The target is a DUF2249 domain-containing protein from Duganella, possibly a single domain of it: MNSALAPGASSRLLDVGGLEPPEPMVRILEALDTLAPPERLRVLIDREPVPLYRILLRNGYQYHSAVTDEQRYQVTIWLADGA

The starting binder is a nanobody, numbered sequentially along its chain: QVQLVESGGGLVQAGGSLRLSCAASGNILRILEAGWYRQTPGSQRELVATILLRITENAGNTNYVDSVKGRFTISGDNAKNTVYLQMSSLKPEDTAVYYCNLLVLLELERELEDYWGQGTQVTVSS

Predicted starting complex, target first:
């Protein structure tokens, strides 16, 4: 079964653009409960979520953050091998 | 204003058990993420365990430092605004001051804030 998201059949898109704080953070943290390898979570967000990064790292996740063409942020998150 | 009250520390023999509690008082909607840390004199505070709590349940993703895996369990109860650390098979090297850290969603302000407890001493005798 293929997702409607073509590149990243192993990824899930979460667009929290337009939401007021703290909703973006709340939605991201909820999504992490079901994230498991090899799935990646792609988050689209209006402002760089700097407070999220320490939460991710100390809870065993890794991430990559980039600015999009639309001056939004894309943060890709995955669970590091917790061995 | 939010205050954290840590409890459950004390003196225990090696091999024993303790349950630490960290209760948040104040105008809190819920706890989103929590951690327990420990510190000995002359050392940096060490992360022990973390938990990401679900909005409606205690269950969540947990992570532990290797030295406590299989012996310590972190859990939370959002109905009581409380996080716990169940410590079993305690060793003298677990002796430290234990601190909780809570990331909370404030009810009226609708803001995310970090809070630290004042610390509770755990002493494990051989």
């Amino acid at each position: 079964m293929n997702s409607a998201l073509a590149p990243g059949a192993s990824s899930r898109l979460l667009d929290v653009g337009g939401l007021e704080p703290p909703e973006p953070m709340v939605r991201i943290l909820e999504a992490l409960d079901t994230l498991a390898p090899p799935e990646r979570l792609r988050v689209l967000i209006d402002r760089e979520p700097v407070p999220l990064y320490r939460i991710l790292l100390r809870n065993g996740y890794q991430y990559h953050s980039a600015v999009t063409d639309e001056q939004r942020y894309q943060v890709t998150i995955w669970l590091a091998d917790g061995a | 204003q939010v205050q954290l009250v840590e409890s459950g520390g004390g003196l225990v023999q090696a091999g024993g058990s303790l349950r630490l509690s960290c209760a948040a008082s104040g105008n809190i909607l819920r706890i989103l993420e929590a951690g327990w840390y420990r510190q000995t004199p002359g050392s940096q505070r060490e992360l022990v365990a973390t938990i990401l709590l679900r909005i409606t349940e205690n269950a969540g993703n947990t992570n532990y430092v290797d030295s406590v895996k299989g012996r310590f369990t972190i859990s939370g109860d959002n109905a009581k605004n409380t996080v716990y650390l169940q410590m079993s098979s305690l060793k003298p090297e677990d002796t430290a001051v234990y601190y909780c850290n809570l990331l909370v969603l404030l009810e009226l302000e609708r803001e995310l804030e970090d809070y630290w407890g004042q610390g509770t001493q755990v002493t494990v005798s051989s």

The target's site is mostly helical. It offers nonpolar side chains (Pro22, Met25, Val26, Leu29, Leu32, Ile55), acids (Glu23, Glu30, Asp33), two arginines (Arg54, Arg58), and the polar Asn59 and Tyr61. All structures and binding outcomes here come from prediction, and none is measured. Each trial mutates the reference, the best design so far, beginning with the starting binder.

## Trial 1: position 52

Imagine a binder with methionine in place of Leu52, in CDR2. How would its affinity compare? It is predicted to be far lower. Leu52 nestles against the target's Leu32, Asn59 and Tyr61, while the variant cannot be placed reliably. Methionine is also nonpolar, so its longer, unbranched shape may be the problem.

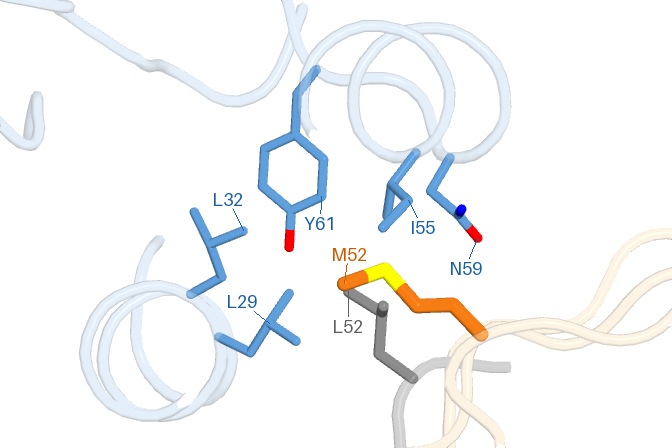
Methionine in place of Leu52 near the target's Leu32, Asn59 and Tyr61, with the old side chain gray, the new one orange and target residues blue. Dashes in these pictures mark polar contacts in a single prediction; some don't hold up in repeat predictions, and the text doesn't count them.

## Trial 2: positions 50 and 112

With glutamate in place of Thr50 and methionine in place of Leu112, does the binder hold on as well? No, the predicted hold is much poorer, with no dependable pose. Thr50 in CDR2 lies against the target's Arg58 and hydrogen-bonds to Asn59, while Leu112 in CDR3 covers Pro22 and Met25. Either replacement could spoil a close fit.

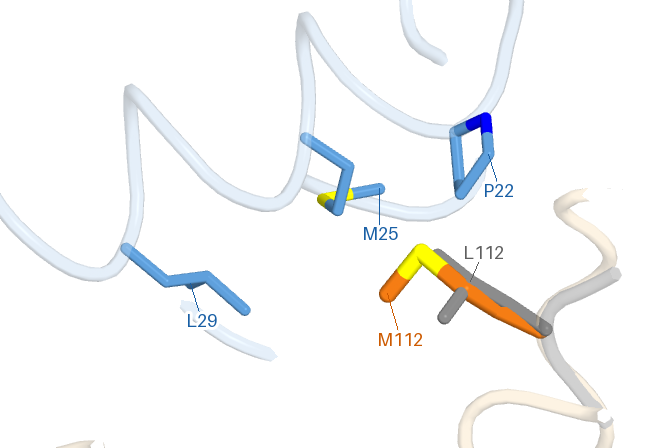
Methionine in place of Leu112, overlaid on the reference pose near the target's Pro22, Met25 and Leu29.

## Trial 3: position 33

Does proline in place of Glu33, in CDR1, weaken or strengthen binding? It weakens predicted binding and leaves the pose uncertain. Glu33 forms a salt bridge with the target's Arg58 and a hydrogen bond with Asn59. Proline can make neither, and its ring may also distort the binder's backbone.

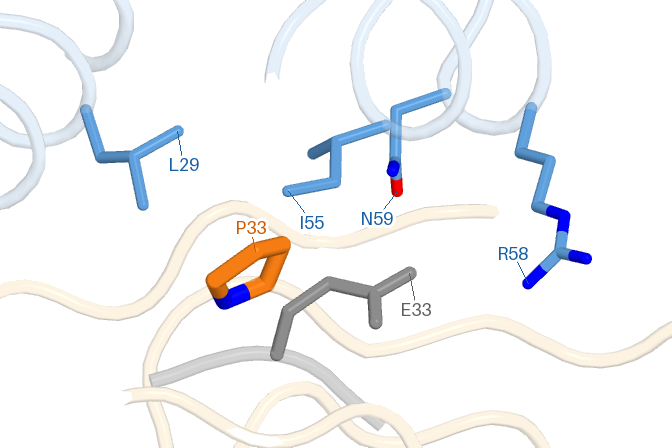
Proline in place of Glu33, near the target's Arg58 and Asn59.

## Trial 4: positions 33, 52 and 114

How does affinity compare with valine in place of Glu33, isoleucine in place of Leu52 and glutamate in place of Asp114? Predicted affinity is roughly unchanged, and the reference stays. Val33 trades glutamate's polar bonds for packing on the target's Ile55. Ile52 keeps the target's Asn59 but exchanges Leu32 and Tyr61 for Leu29. In CDR3, Glu114 preserves the salt bridge to the target's Arg54. The charge at binder position 33 appears dispensable in this combination.

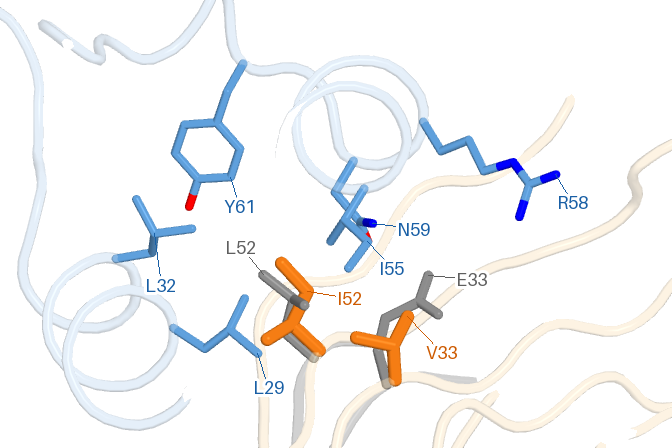
Isoleucine in place of Leu52 and valine in place of Glu33, near the target's Leu29, Ile55 and Asn59.

## Trial 5: positions 32 and 114

Given methionine in place of Leu32 and glutamate in place of Asp114, does the binder hold on as well? Yes, far better in the prediction, and both mutations enter the reference.

In CDR1, leucine touches only the target's Leu29, whereas methionine also reaches Val26. Glutamate, one carbon longer than aspartate, bridges the target's Arg58 as well as Arg54. Arg58 also gains packing from the binder's Leu47 and loses hydrogen bonds from its Tyr37 and Asn101. Extra reach plausibly helps at both positions, but neither mutation is tested alone.

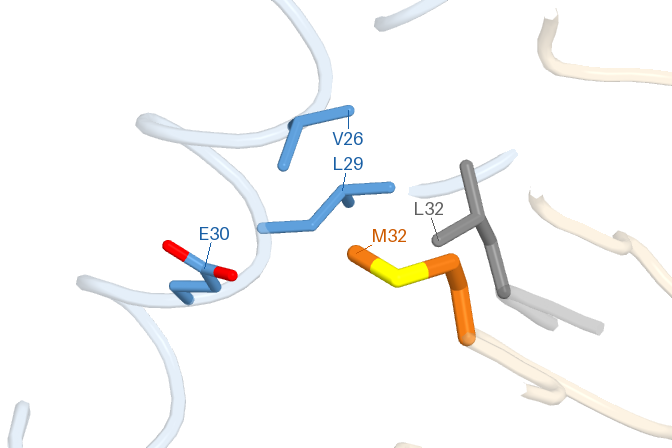
Methionine in place of Leu32, near the target's Val26, Leu29 and Glu30.

## Trial 6: positions 33 and 112

Do leucine in place of Glu33 and isoleucine in place of Leu112 weaken or strengthen binding? They weaken it sharply in the model. Leu33 merely rests on the target's Asn59, giving up the hydrogen bond there, the Arg58 salt bridge and packing on Ile55. Ile112 keeps the target's Pro22 and Met25 but loses Val26, which leucine now reaches in the reference. Contacts shift elsewhere too, so the blame is hard to divide.

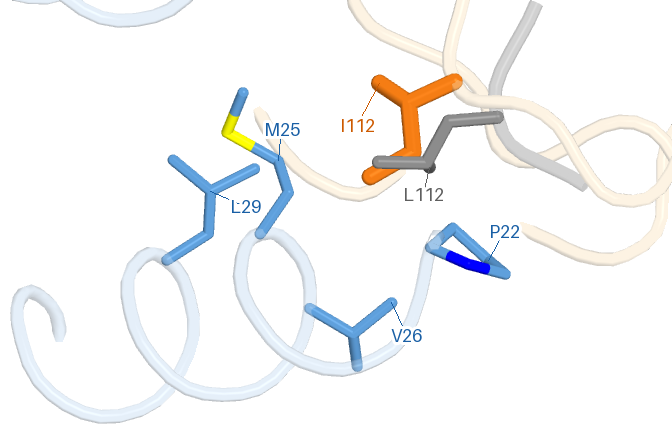
Isoleucine in place of Leu112, near the target's Pro22, Met25 and Val26.

## Trial 7: position 110

Suppose the only difference is tyrosine in place of Arg110, in CDR3. How would affinity compare? Computed affinity is far lower, and no convincing pose emerges. Arg110 pairs with the target's Glu23, a salt bridge that neutral tyrosine cannot make. This single mutation suggests that the arginine is an important anchor.

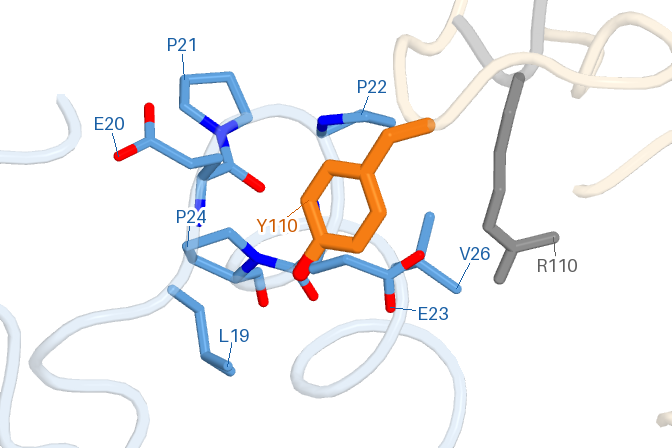
Tyrosine in place of Arg110, overlaid on the reference pose near the target's Pro22 and Glu23.

## Trial 8: positions 33, 110 and 114

Does the binder hold on as well with leucine in place of Glu33, glycine in place of Arg110 and leucine in place of Glu114? No, it is expected to hold far less well, and its placement is unresolved. These mutations remove the charged partners of the target's Glu23, Arg54 and Arg58, which probably explains the loss.

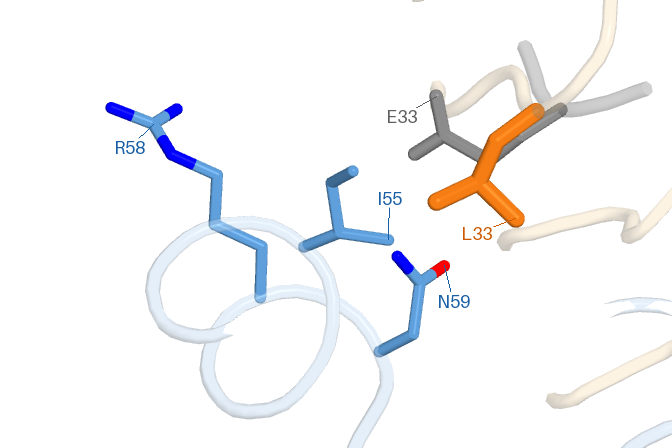
Leucine in place of Glu33, near the target's Ile55, Arg58 and Asn59.

## Trial 9: positions 33, 51 and 54

Do valine in place of Glu33, threonine in place of Ile51 and asparagine in place of the binder's Arg54 weaken or strengthen binding? They strengthen predicted binding, and all three are carried forward.

Val33 leaves the target's Ile55, Arg58 and Asn59 to pack on Leu29, a suitably nonpolar partner. In CDR2, position 51 only grazes the target's Asn59 before and after, while Asn54 replaces a salt bridge to its Asp33 with a hydrogen bond. The binder's Leu52 also slips off Asn59. The contacts do not clearly explain the gain.

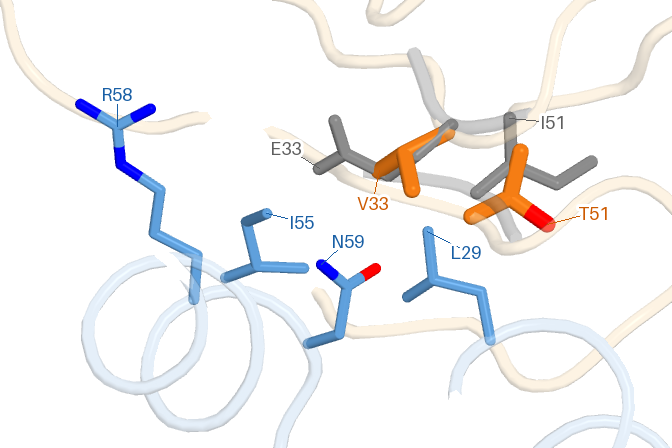
Valine in place of Glu33 and threonine in place of Ile51, near the target's Leu29, Arg58 and Asn59.

## Trial 10: position 53

Imagine arginine in place of Leu53, in CDR2. How would affinity compare? It is predicted to be lower. Leucine has no stable target contact, whereas arginine forms a salt bridge with the target's Asp33, and the binder's Leu52 regains Asn59. These additions do not account for the decline, although desolvating a charge can cost more than a salt bridge returns.

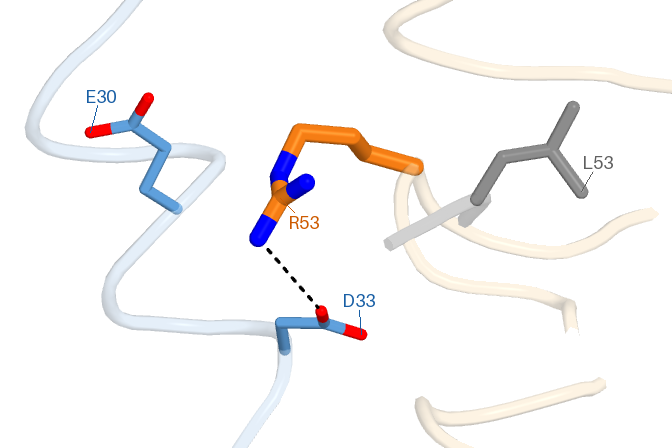
Arginine in place of Leu53, near the target's Glu30 and Asp33.

## Trial 11: positions 32, 52 and 110

With glutamine in place of Met32, threonine in place of Leu52 and serine in place of Arg110, does the binder hold on as well? No, the modelled hold is far weaker, without a trustworthy pose. More polar side chains replace those packing on the target's Val26, Leu29, Leu32 and Tyr61, and its Glu23 loses a partner. Any of these changes could be responsible.

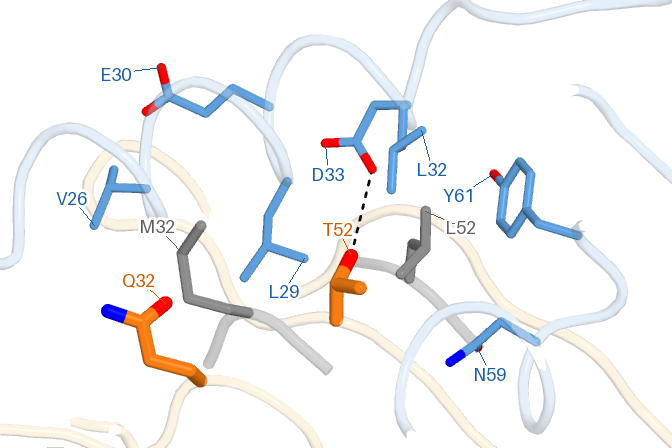
Threonine in place of Leu52 and glutamine in place of Met32, near the target's Val26, Leu29, Leu32 and Tyr61.

## Trial 12: positions 30 and 54

Do glutamine in place of Arg30 and glycine in place of Asn54 weaken or strengthen binding? Predicted binding weakens. Arg30 in CDR1 bridges to the target's Glu30, but glutamine finds no lasting partner. Glycine hardly meets the target's Asp33, where asparagine packs and hydrogen-bonds, and it may loosen the loop. The two effects cannot be separated.

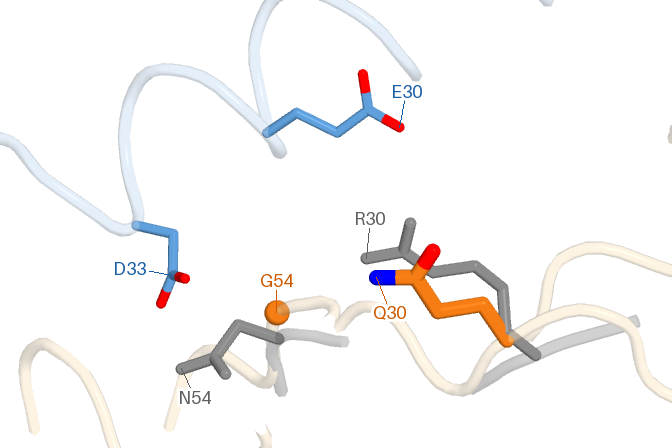
Glycine in place of Asn54 and glutamine in place of Arg30, near the target's Glu30 and Asp33.

## Trial 13: positions 50 and 110

How does affinity compare with aspartate in place of Thr50 and serine in place of Arg110? It is computed to be much lower, with no reliable binding geometry. Thr50 hydrogen-bonds to the target's Asn59 and Arg58 backbone, and aspartate lacks its hydroxyl donor. Losing the Glu23 salt bridge might suffice, however, so aspartate's share is unknown.

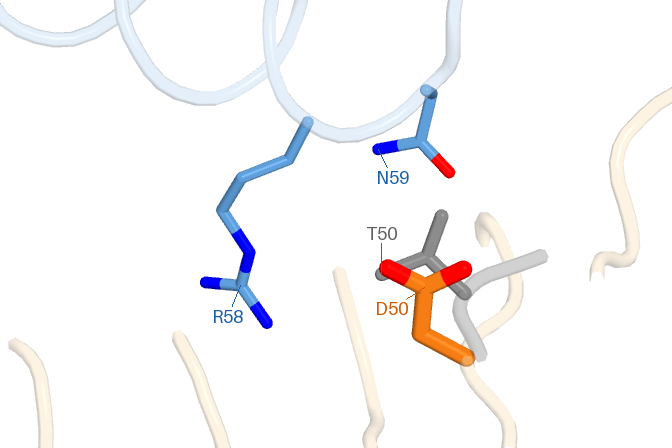
Aspartate in place of Thr50, near the target's Arg58 and Asn59.

## Trial 14: position 54

Does the binder hold on as well with alanine in place of Asn54? Yes, and better according to the prediction, so this becomes the reference.

Asparagine engages only the target's Asp33. Alanine packs on its Leu29 and Glu30 and bonds to Asp33 through the binder's backbone. The binder's Ile55 and Thr56 add backbone hydrogen bonds to Asp33, and Leu52 packs against it. A methyl group seems to let the loop settle closer while supplying packing that glycine lacks. The binder's Arg30 loses its salt bridge to Glu30, so that pair appears optional.

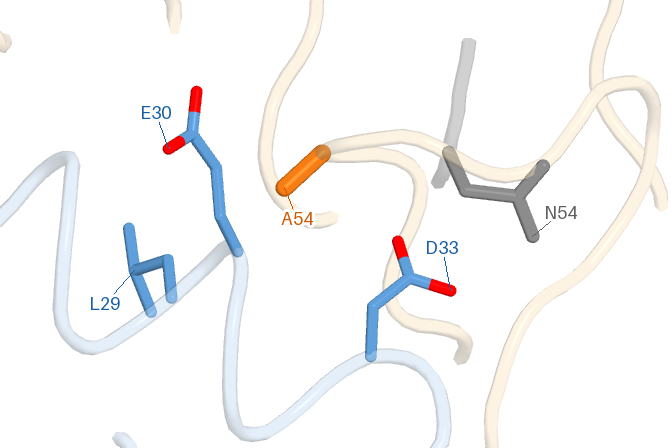
Alanine in place of Asn54, near the target's Leu29, Glu30 and Asp33.

## Trial 15: positions 50, 52 and 110

Do arginine in place of Thr50, isoleucine in place of Leu52 and lysine in place of Arg110 weaken or strengthen binding? They greatly weaken it in the model. Arg50 loses threonine's hydrogen bonds and brings positive charge close to the target's Arg58, probably a repulsive pairing. Ile52 loses the target's Asn59. Lys110 only brushes the target's Pro22 and, despite its charge, misses Glu23. The binder's Arg30 regains its salt bridge, evidently too little to compensate.

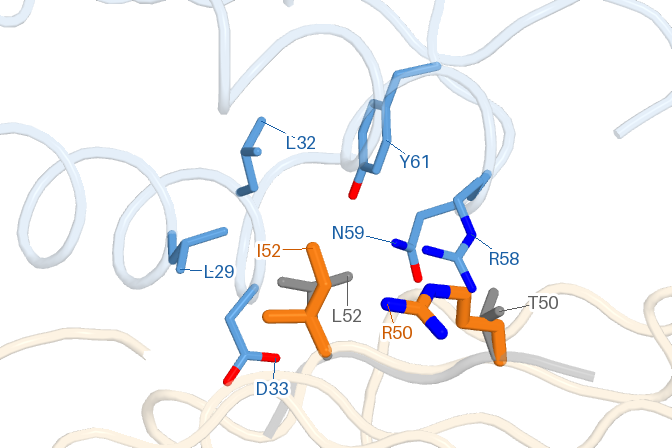
Isoleucine in place of Leu52 and arginine in place of Thr50, near the target's Arg58, Asn59 and Tyr61.

## Trial 16: positions 52, 53 and 112

Imagine proline in place of Leu52, glycine in place of Leu53 and arginine in place of Leu112. How would affinity compare? Predicted affinity is far lower, and the pose is undetermined. Leu53 scarcely contacts the target, but Leu52 packs extensively, and a proline-glycine pair could reshape the loop around the target's Asp33. Arg112 would put charge against the target's nonpolar Pro22, Met25 and Val26.

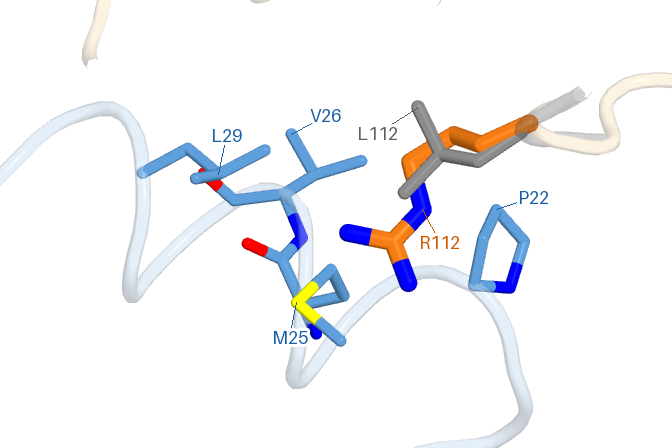
Arginine in place of Leu112, overlaid on the reference pose near the target's Pro22, Met25 and Val26.

## What the target wants

The best design comes from trial 14. It carries Met32, Val33, Thr51, Ala54 and Glu114, has a confidently modelled interface, and is predicted to bind far better than the start.

Its sequence is: QVQLVESGGGLVQAGGSLRLSCAASGNILRIMVAGWYRQTPGSQRELVATTLLAITENAGNTNYVDSVKGRFTISGDNAKNTVYLQMSSLKPEDTAVYYCNLLVLLELERELEEYWGQGTQVTVSS

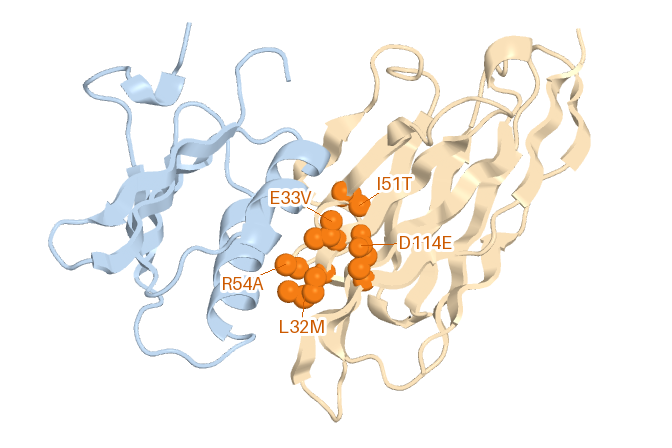
The whole final complex, with the target pale blue, the binder pale orange and side chains that differ from the start as orange spheres.

The predictions favor nonpolar cover for the target's Pro22, Met25, Val26 and Leu29, supplied by the binder's Met32, Val33 and Leu112, with Leu52 against the target's Leu32 and Tyr61. They favor arginine at binder position 110 for Glu23, and glutamate at 114 to span the target's Arg54 and Arg58. Alanine at binder position 54 appears to let the CDR2 backbone grip the target's Asp33, while a small, neutral threonine at 50 suits Asn59 and the Arg58 backbone.

Among single mutations in the binder, the predictions disfavor methionine at 52, proline at 33, arginine at 53 and tyrosine at 110. Charge at 50, leucine at 33 and replacements of Leu112 also fare poorly, though only in combinations. Overall, they favor a close fit that preserves the salt bridges from binder positions 110 and 114, with no reward guaranteed for adding others.